Reshaping a nanobody against a Rieske domain-containing protein

An isoleucine on a strand of the target lies against side chains from both CDR1 and CDR2 of the starting nanobody. That target is a Rieske domain-containing protein from Alteromonadales. Every structure and every effect on binding described here is computed rather than measured.

Target sequence: MEQKMANELNVFYPAAGKCSARIKIEQVKETANPDVLVGKAQLPLTDHVGKVVIYKTILQDGSIDLRAVSAYCPHQGYDISKDPLKADGNVYCSLHRRPICIYSEYNQAFAVENSGDEYWIIEN

Starting nanobody: QLQLVESGGGLVQAGGSMRLSCAASGSVSKHLYGWHRQAPGKQRELVAAILEALERIDDSVKGRFTISRDNTKNTVYLQMNSLKVEDTAVYYCARLKENPGDRTYWGQGTQVTVSS

Folding the sequences together gives this model.
Amino acid sequence: MEQKMANELNVFYPAAGKCSARIKIEQVKETANPDVLVGKAQLPLTDHVGKVVIYKTILQDGSIDLRAVSAYCPHQGYDISKDPLKADGNVYCSLHRRPICIYSEYNQAFAVENSGDEYWIIEN
Amino acid sequence: QLQLVESGGGLVQAGGSMRLSCAASGSVSKHLYGWHRQAPGKQRELVAAILEALERIDDSVKGRFTISRDNTKNTVYLQMNSLKVEDTAVYYCARLKENPGDRTYWGQGTQVTVSS
Repeated sequence: MEQKMANELNVFYPAAGKCSARIKIEQVKETANPDVLVGKAQLPLTDHVGKVVIYKTILQDGSIDLRAVSAYCPHQGYDISKDPLKADGNVYCSLHRRPICIYSEYNQAFAVENSGDEYWIIEN
Repeated sequence: QLQLVESGGGLVQAGGSMRLSCAASGSVSKHLYGWHRQAPGKQRELVAAILEALERIDDSVKGRFTISRDNTKNTVYLQMNSLKVEDTAVYYCARLKENPGDRTYWGQGTQVTVSS
């Protein structure tokens, strides 16, 4: 029996992270959470390849939304890839007690497209 | 060409249960499948969708309907419990778009009629 998804969002705002060119996310792997994948990319405004988290959901119209954020808290602390996404559209880093906005109004998540095995951050 | 065949519809009294089946001519694993319904005079609306373990259930049927699949039978199911007259509609199975440029594949539909 497939595990039922526990992720029920009360909010959904478009991915708002700015990206001026397509960026491939490499080494994409599934996690134990069906909503979440991990991979590697050089995100906009960074000078290195880092771990990213890809969030996946089915929209009200039946389409798929994919978006990516850095796996690390902005202060280079905690890896959020295993933290639960809350219904308010945020992941909360217990170490920093700050919301990382994924689906909420002030998100800076990067829109992602999937084609076959490839995942790409797309222009926004 | 992917073909989808719905079955299991019919007449049921309010409060009853019914399971719809969607037999696909290809794999249901790793593809986005869903059930839509269309009542007379209304637009077709998503009822439930499944992609691997990822699910979405429309708020109007949450708690009453569940979606599932059997990968060995290439079949997607919609379990409908506590049926209401408002659930009366033609129910369609679909393989839904996952990416831009994908095609949606629709079944022919199966009528579900809920009598009071």

Numbering is sequential along each chain and follows no antibody scheme. Target residues are always marked as such; all others belong to the binder. At the start, Leu32 in CDR1 and Ala49, Leu54 and Arg56 in CDR2 surround the isoleucine, target Ile58. Framework Lys62 forms a salt bridge with target Glu8, and CDR3 reaches target Glu113 and Asn114. Each round alters the reference, meaning the best design so far, and is judged against it.

1. What's the likely effect of p.Ala53Glu, p.Arg56Phe and p.Glu98Gln? Likely a large loss in binding, and no reliable bound arrangement emerges. In the reference, Ala53 rests on target Pro34, Glu98 grazes target Ile64, and Arg56 lies along target Ile58, Leu59 and Gln60, hydrogen bonding to the backbone of the first. A phenyl ring cannot make that bond, which may contribute, although the other changes could share the blame.

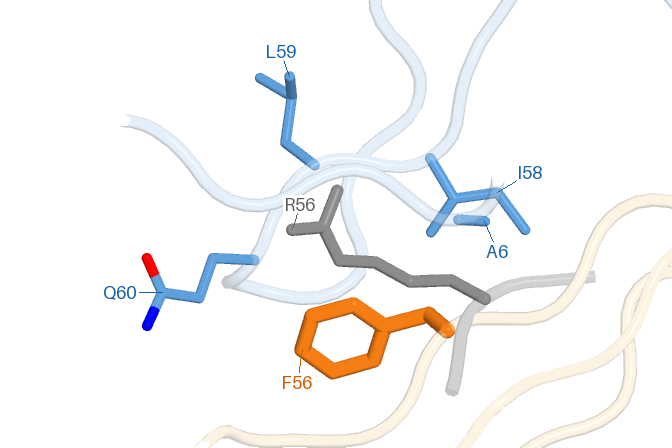
The p.Arg56Phe change near target Ile58, Leu59 and Gln60, with the old side chain gray, the new one orange and target residues blue. These views use one predicted model apiece and draw its polar contacts as dashes; the discussion ignores those that don't recur across predictions.

2. With p.Glu52Asn, p.Ala53Glu and p.Lys97Pro, is binding tightened or loosened? Greatly tightened, by the look of the prediction, and this variant becomes the reference. Where Glu52 sits near the like charge of target Glu2, Asn52 nestles against target Pro34 and Asp35 and hydrogen bonds to the aspartate. Glu53 makes backbone hydrogen bonds with target Asn7 and Asp35, and Lys30 in CDR1 gains a salt bridge to target Glu30. Pro97 drops the lysine's faint contact with target Gly62. Trading repulsion for hydrogen bonding plausibly helps, but no single change can claim the gain.

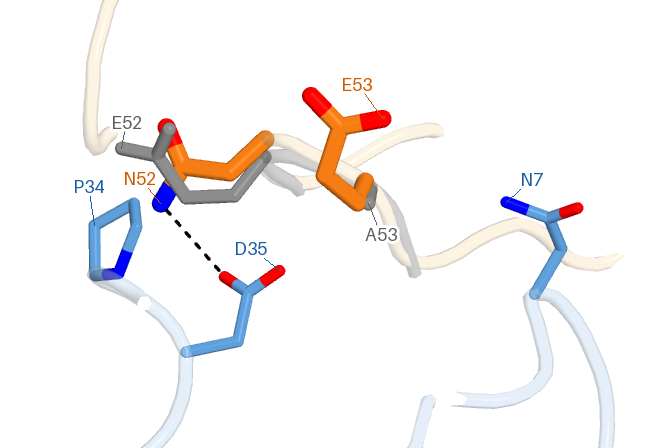
The p.Ala53Glu and p.Glu52Asn changes beside target Asn7, Pro34 and Asp35, with the old binder laid onto the new pose.

3. Might a variant with p.Ile57Val and p.Leu96Phe be expected to bind more poorly? Yes, far poorer binding is expected, with no dependable placement on the target. Ile57 in CDR2 only brushes target Glu8, as Leu96 in CDR3 does target Gly62. Such light contacts do not explain so large a loss.

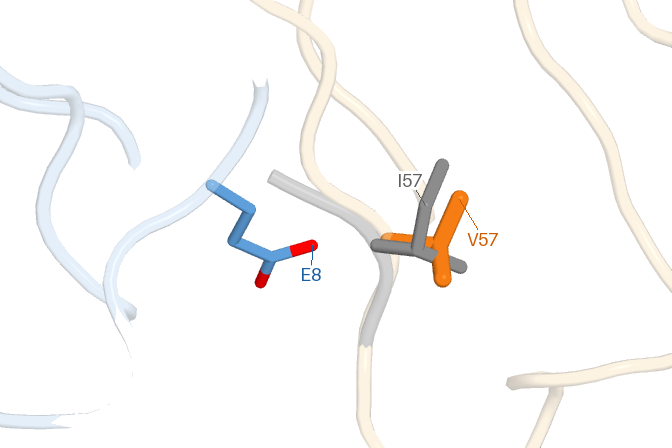
The p.Ile57Val change near target Glu8, with the variant laid onto the reference pose.

4. Tighter or looser binding after p.Ile50Leu, p.Arg56Ser and p.Glu98Gln? Much looser, as modelled, and the binder's position becomes uncertain. Ile50 hardly reaches target Ile58, and Glu98 has no lasting contact. Arg56, however, now adds a salt bridge with target Glu8 to its hold on the strand. Serine is too short and lacks the charge to do the same, making it the leading suspect.

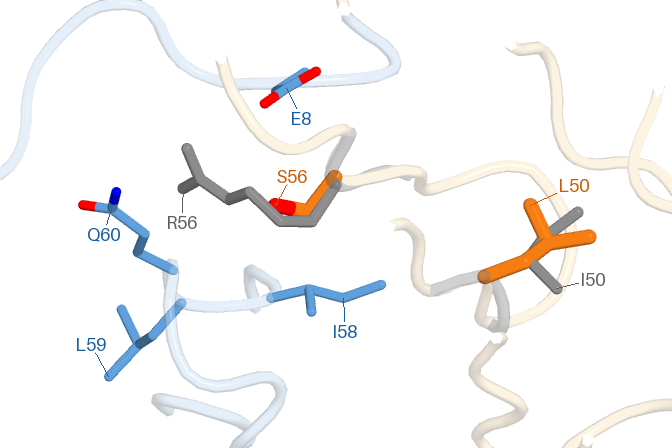
The p.Arg56Ser and p.Ile50Leu changes, overlaid on the reference pose near target Glu8, Ile58, Leu59 and Gln60.

5. Do p.Glu53Arg, p.Leu96Asp and p.Glu98Leu enhance affinity over the reference? No, predicted affinity is sharply diminished. Arg53 keeps the backbone hydrogen bond with target Asp35 and meets target Asn33, but the bond with target Asn7 goes. Asp96 loses touch with target Gly62, while Leu98 gains packing on target Ile64. All three changes alter charge, which may matter more than these modest shifts in contact suggest.

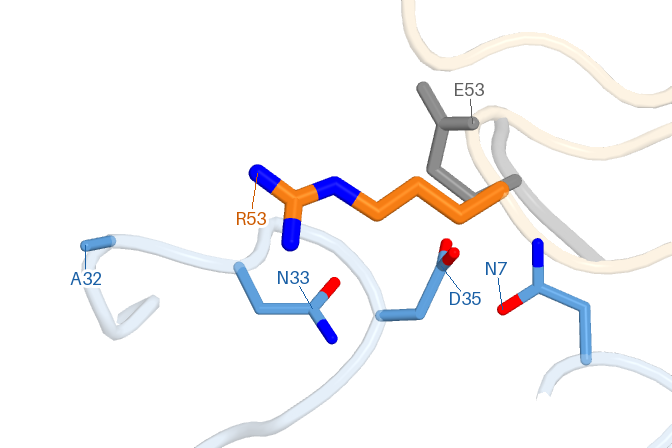
The p.Glu53Arg change among target Asn7, Ala32, Asn33 and Asp35.

6. What's the likely effect of p.Leu51Arg, p.Leu54Met and p.Asn99Ser? Likely a steep loss in binding. Leu51 in CDR2 lightly touches target Asp35, Lys56, Ile58 and Ile64. Arginine there forms a salt bridge with the aspartate but also approaches the positive lysine, and Glu53 loses its backbone bond with target Asp35. These costs may outweigh the new contacts of Met54 with target Thr57, Ser99 with target Asn114 and Glu98 with target Ile64. A new salt bridge has to be judged along with its neighbours.

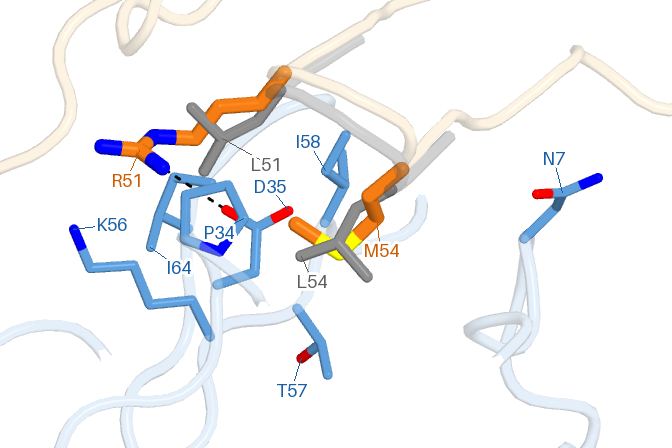
The p.Leu54Met and p.Leu51Arg changes with target Asp35, Lys56, Thr57, Ile58 and Ile64.

7. With p.Leu51Ile and p.Leu54Gly, is binding tightened or loosened? Greatly loosened, by the prediction, which finds no convincing complex. Leu54 normally presses against target Asp35, Lys56 and Ile58. Glycine removes that side chain and frees the backbone, probably a greater disturbance than reshaping the lightly engaged Leu51, though the two are not tested apart.

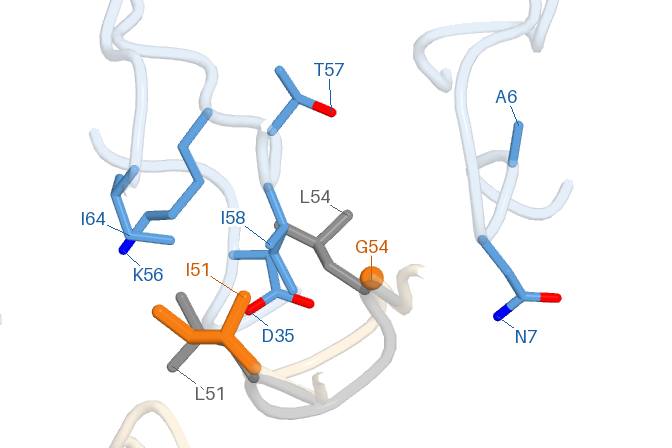
The p.Leu54Gly and p.Leu51Ile changes, set on the reference pose by target Asp35, Lys56, Ile58 and Ile64.

8. Might p.Leu32Arg, p.Asn52Ser and p.Glu98Arg be expected to weaken binding? Yes, much weaker binding is expected, and the pose is unresolved. Leu32 covers target Ile58 and Ile64, a greasy surface that would presumably accommodate a charge poorly. Serine may also fall short of the hydrogen bond Asn52 makes with target Asp35. Glu98 has no stable contact to lose.

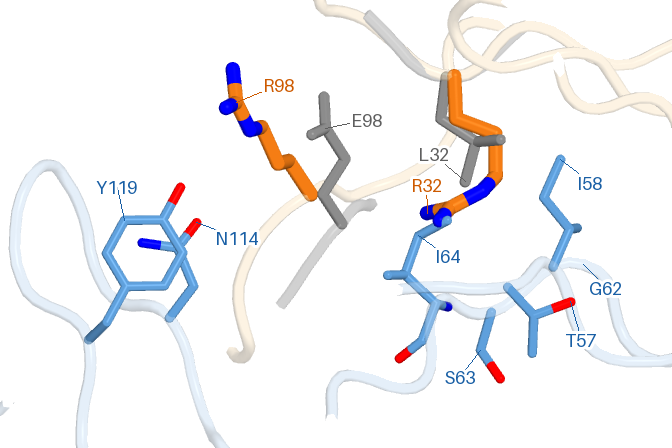
The p.Leu32Arg and p.Glu98Arg changes, superimposed on the reference pose near target Ile58, Ile64 and Asn114.

9. Tighter or looser binding after p.Asn99Ser and p.Pro100Lys? Tighter, as computed, and both changes pass into the new reference. Asn99 only skims target Asn114 and Ser115, whereas Ser99 settles against them. Pro100 has no persistent contact, but Lys100 rests on target Ser115 and forms a backbone-to-backbone hydrogen bond with target Asn114. Leu96 also closes onto target Gly62. Proline lacks an amide hydrogen and restricts the chain, so the benefit may owe more to the backbone than to lysine's charge.

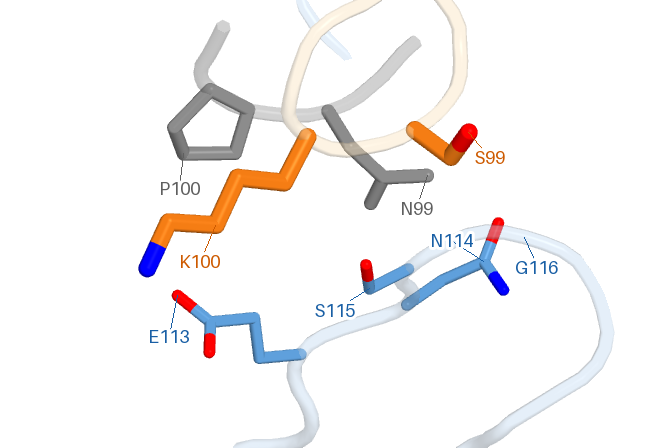
The p.Asn99Ser and p.Pro100Lys changes alongside target Glu113, Asn114, Ser115 and Gly116.

10. Does a variant with p.Lys30His, p.Leu51His and p.Ser99Tyr show enhanced affinity? No, its modelled affinity is diminished. His30 touches target Pro34 but replaces the salt bridge to target Glu30 with a hydrogen bond. His51 bonds to target Asp35 and leans on target Lys56. Tyr99 contacts target Asn114 and Gly116, while both it and Lys100 let go of target Ser115. The lost charge pair and rearranged CDR3 could each contribute.

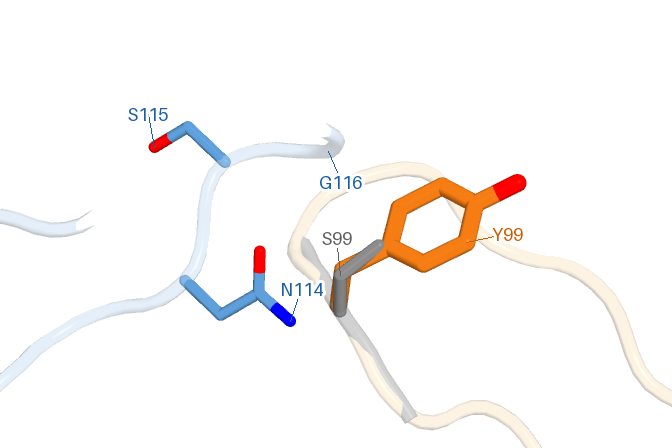
The p.Ser99Tyr change next to target Asn114, Ser115 and Gly116.

11. What's the likely effect of p.Ala49Trp and p.Leu51Arg? Likely a severe loss in binding, with no trustworthy pose. The small Ala49 already meets target Ile58, so tryptophan probably has too little room. Arg51, replacing a loosely engaged leucine, also appears in the large loss of round 6, so crowding need not be the whole story.

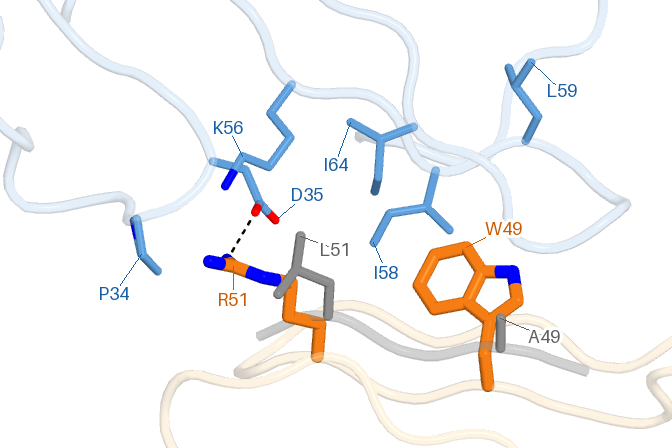
The p.Leu51Arg and p.Ala49Trp changes with target Asp35, Lys56, Ile58 and Ile64.

12. With p.Leu32Asn, p.Glu98Tyr and p.Lys100Gln, is binding tightened or loosened? Loosened a great deal in the prediction, and the binder finds no clear seat. Glu98 merely grazes target Asn114, and glutamine could in principle keep the backbone bond of Lys100. Suspicion therefore falls on Asn32, which, like the arginine of round 8, offers a polar group to target Ile58 and Ile64.

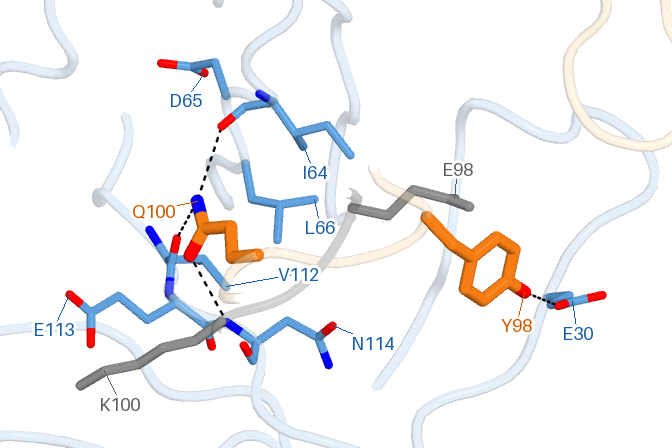
The p.Lys100Gln and p.Glu98Tyr changes near target Ile64, Glu113 and Asn114.

13. Might p.Leu51Met with p.Arg56His be expected to give poorer binding? Yes, poorer binding is expected. Met51 packs against target Lys56 and Ile64, and framework Leu46 reaches target Asp61. His56 retains target Ile58 and Gln60 but loses target Leu59, and a hydrogen bond replaces the salt bridge with target Glu8. The added packing apparently cannot make up for a shorter, mostly neutral residue at position 56.

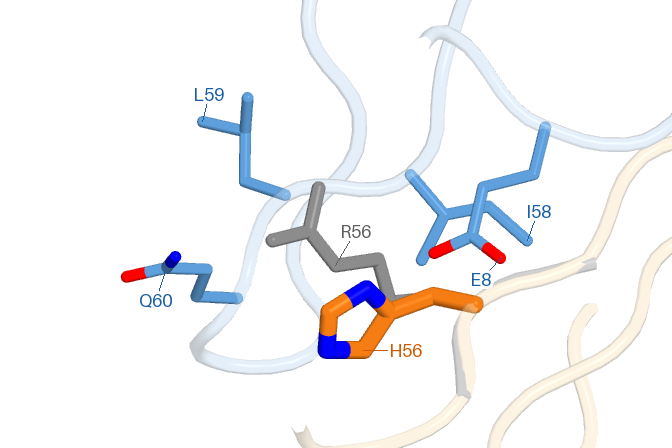
The p.Arg56His change beside target Glu8, Ile58, Leu59 and Gln60.

14. Tighter or looser binding after p.Arg56Lys and p.Leu96Phe? Far looser, as predicted, without a well-defined complex. Lysine keeps the charge but lacks arginine's broad, flat hydrogen-bonding tip. Phenylalanine adds bulk where Leu96 meets target Gly62, and it also accompanies the lost pose of round 3. This result therefore cannot show whether lysine alone would serve.

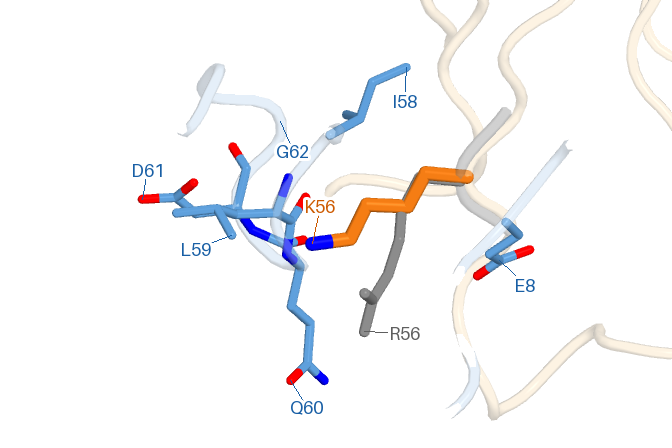
The p.Arg56Lys change, placed on the reference pose near target Glu8, Ile58, Leu59 and Gln60.

15. Do p.Lys30Asn, p.Leu54Asn and p.Ser99Thr enhance affinity over the reference? No, computed affinity is greatly diminished, and the bound geometry is unclear. Asn30 cannot form a salt bridge with target Glu30, Asn54 puts an amide where leucine covers target Ile58, and Thr99 adds a branch near target Asn114 and Ser115. Together with round 7, this suggests, without proving it, that position 54 needs a hydrophobic side chain.

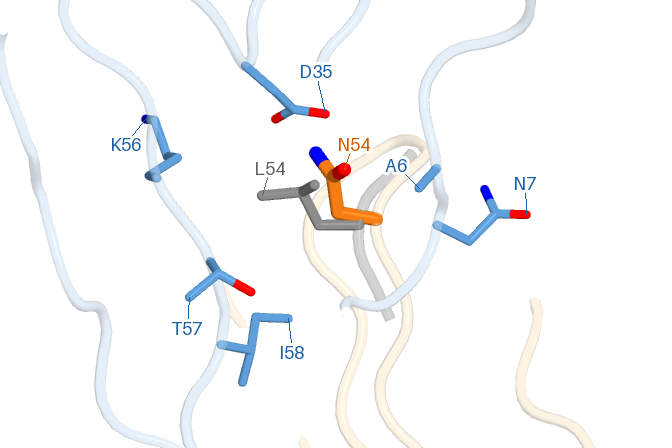
The p.Leu54Asn change, laid onto the reference pose by target Asp35, Lys56 and Ile58.

16. What's the likely effect of p.Glu53Gly and p.Arg56Ser? Likely a loss in binding. Gly53 keeps the backbone bond with target Asp35 but not target Asn7. Ser56 still touches target Ile58, giving up target Glu8, Leu59 and Gln60, and Leu96 slips off target Gly62. This thinner interface plausibly explains the decline. Since a pose survives here, Ser56 may not account for all of round 4.

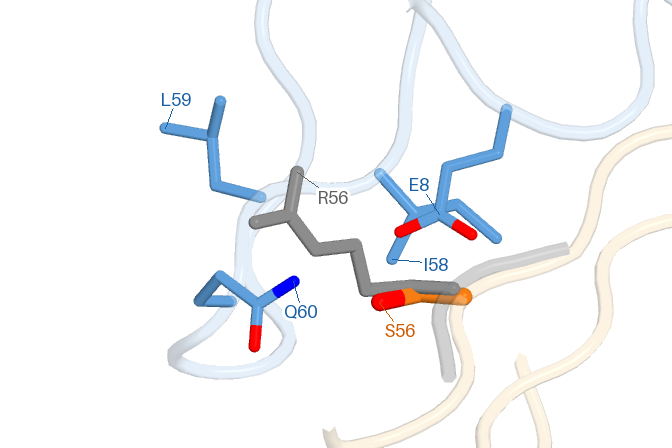
The p.Arg56Ser change with target Glu8, Ile58, Leu59 and Gln60.

17. With p.Arg56Leu, p.Ile57Leu and p.Ser99Tyr, is binding tightened or loosened? Loosened, by the look of the model. Leu56 preserves packing on target Ile58 and Gln60 but cannot pair with target Glu8, and Leu57 loses the backbone hydrogen bond Ile57 makes to that glutamate. As in round 10, Tyr99 reaches target Gly116 while contact with target Ser115 disappears. Hydrophobic packing seems to replace only part of what arginine does.

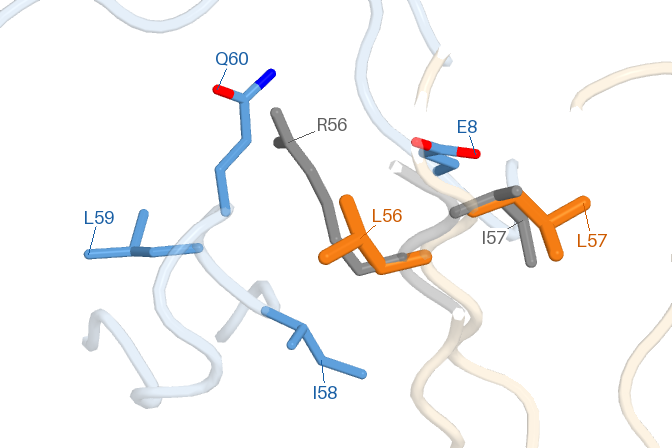
The p.Arg56Leu and p.Ile57Leu changes near target Glu8, Ile58, Leu59 and Gln60.

18. Might a variant with p.Leu32Phe, p.Glu55Ile and p.Ser99Asn bind more poorly? Yes, far poorer binding is expected, despite fresh contacts. Phe32 adds target Gly62, and Asn99 bonds to the backbone of target Gly116. Whereas Glu55 pairs its backbone with target Asn7, Ile55 pairs with target Lys4 and Ala6. Meanwhile Lys30 loses its salt bridge, and Asn52 leaves target Pro34 and Asp35. The shifted pairing along the target's N-terminal segment may come at the expense of more valuable contacts.

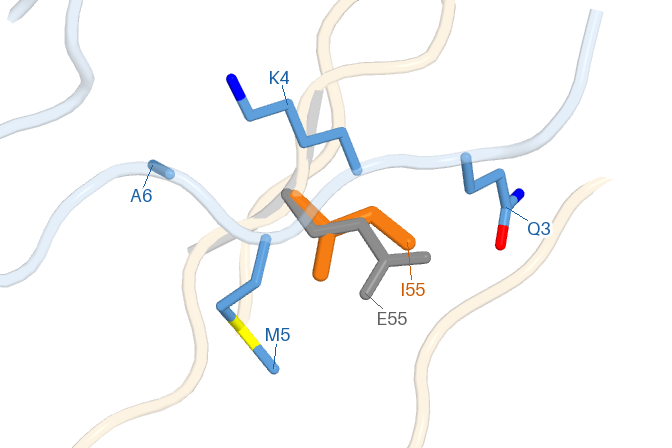
The p.Glu55Ile change beside target Gln3, Lys4, Met5 and Ala6, with the old binder laid onto the new pose.

The best design overall is the reference from round 9, which is predicted to bind far better than the start and has a confidently modelled interface. It carries p.Glu52Asn, p.Ala53Glu, p.Lys97Pro, p.Asn99Ser and p.Pro100Lys.

Final nanobody: QLQLVESGGGLVQAGGSMRLSCAASGSVSKHLYGWHRQAPGKQRELVAAILNELERIDDSVKGRFTISRDNTKNTVYLQMNSLKVEDTAVYYCARLPESKGDRTYWGQGTQVTVSS

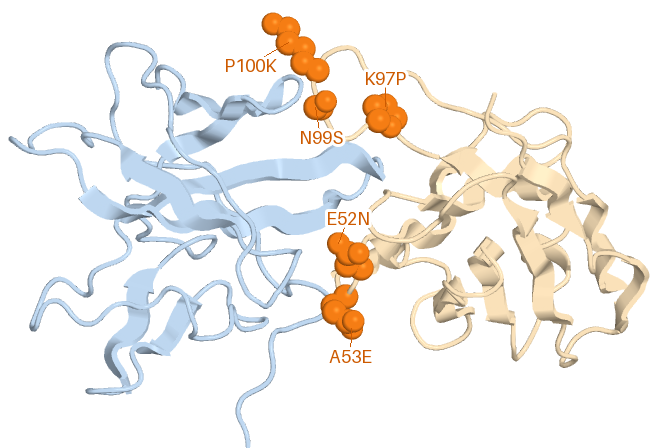
The whole final complex, with the target pale blue, the binder pale orange and side chains that differ from the start as orange spheres.

Because the changes come in groups, the preferences at single positions remain inferences. The predictions favor a hydrophobic centre around target Ile58, with leucines at binder positions 32 and 54 and a small residue at 49. Beside it they favor Arg56, long enough to lie along the strand and charged to join Lys62 in pairing with target Glu8. At the rim they favor Lys30 opposite target Glu30, a neutral hydrogen-bonding Asn52 at target Asp35, and backbone bonds from positions 53, 55 and 57 to target Asn7, Glu8 and Asp35. In CDR3, the preferred arrangement puts Leu96 on target Gly62, with a small Ser99 and a Lys100 in place of proline against target Asn114 and Ser115. The predictions argue against polar residues in the hydrophobic centre, glycine at 54, aromatic bulk at 49, 96 or 99, arginine at 51, replacing Arg56, and new contacts that displace the existing polar network.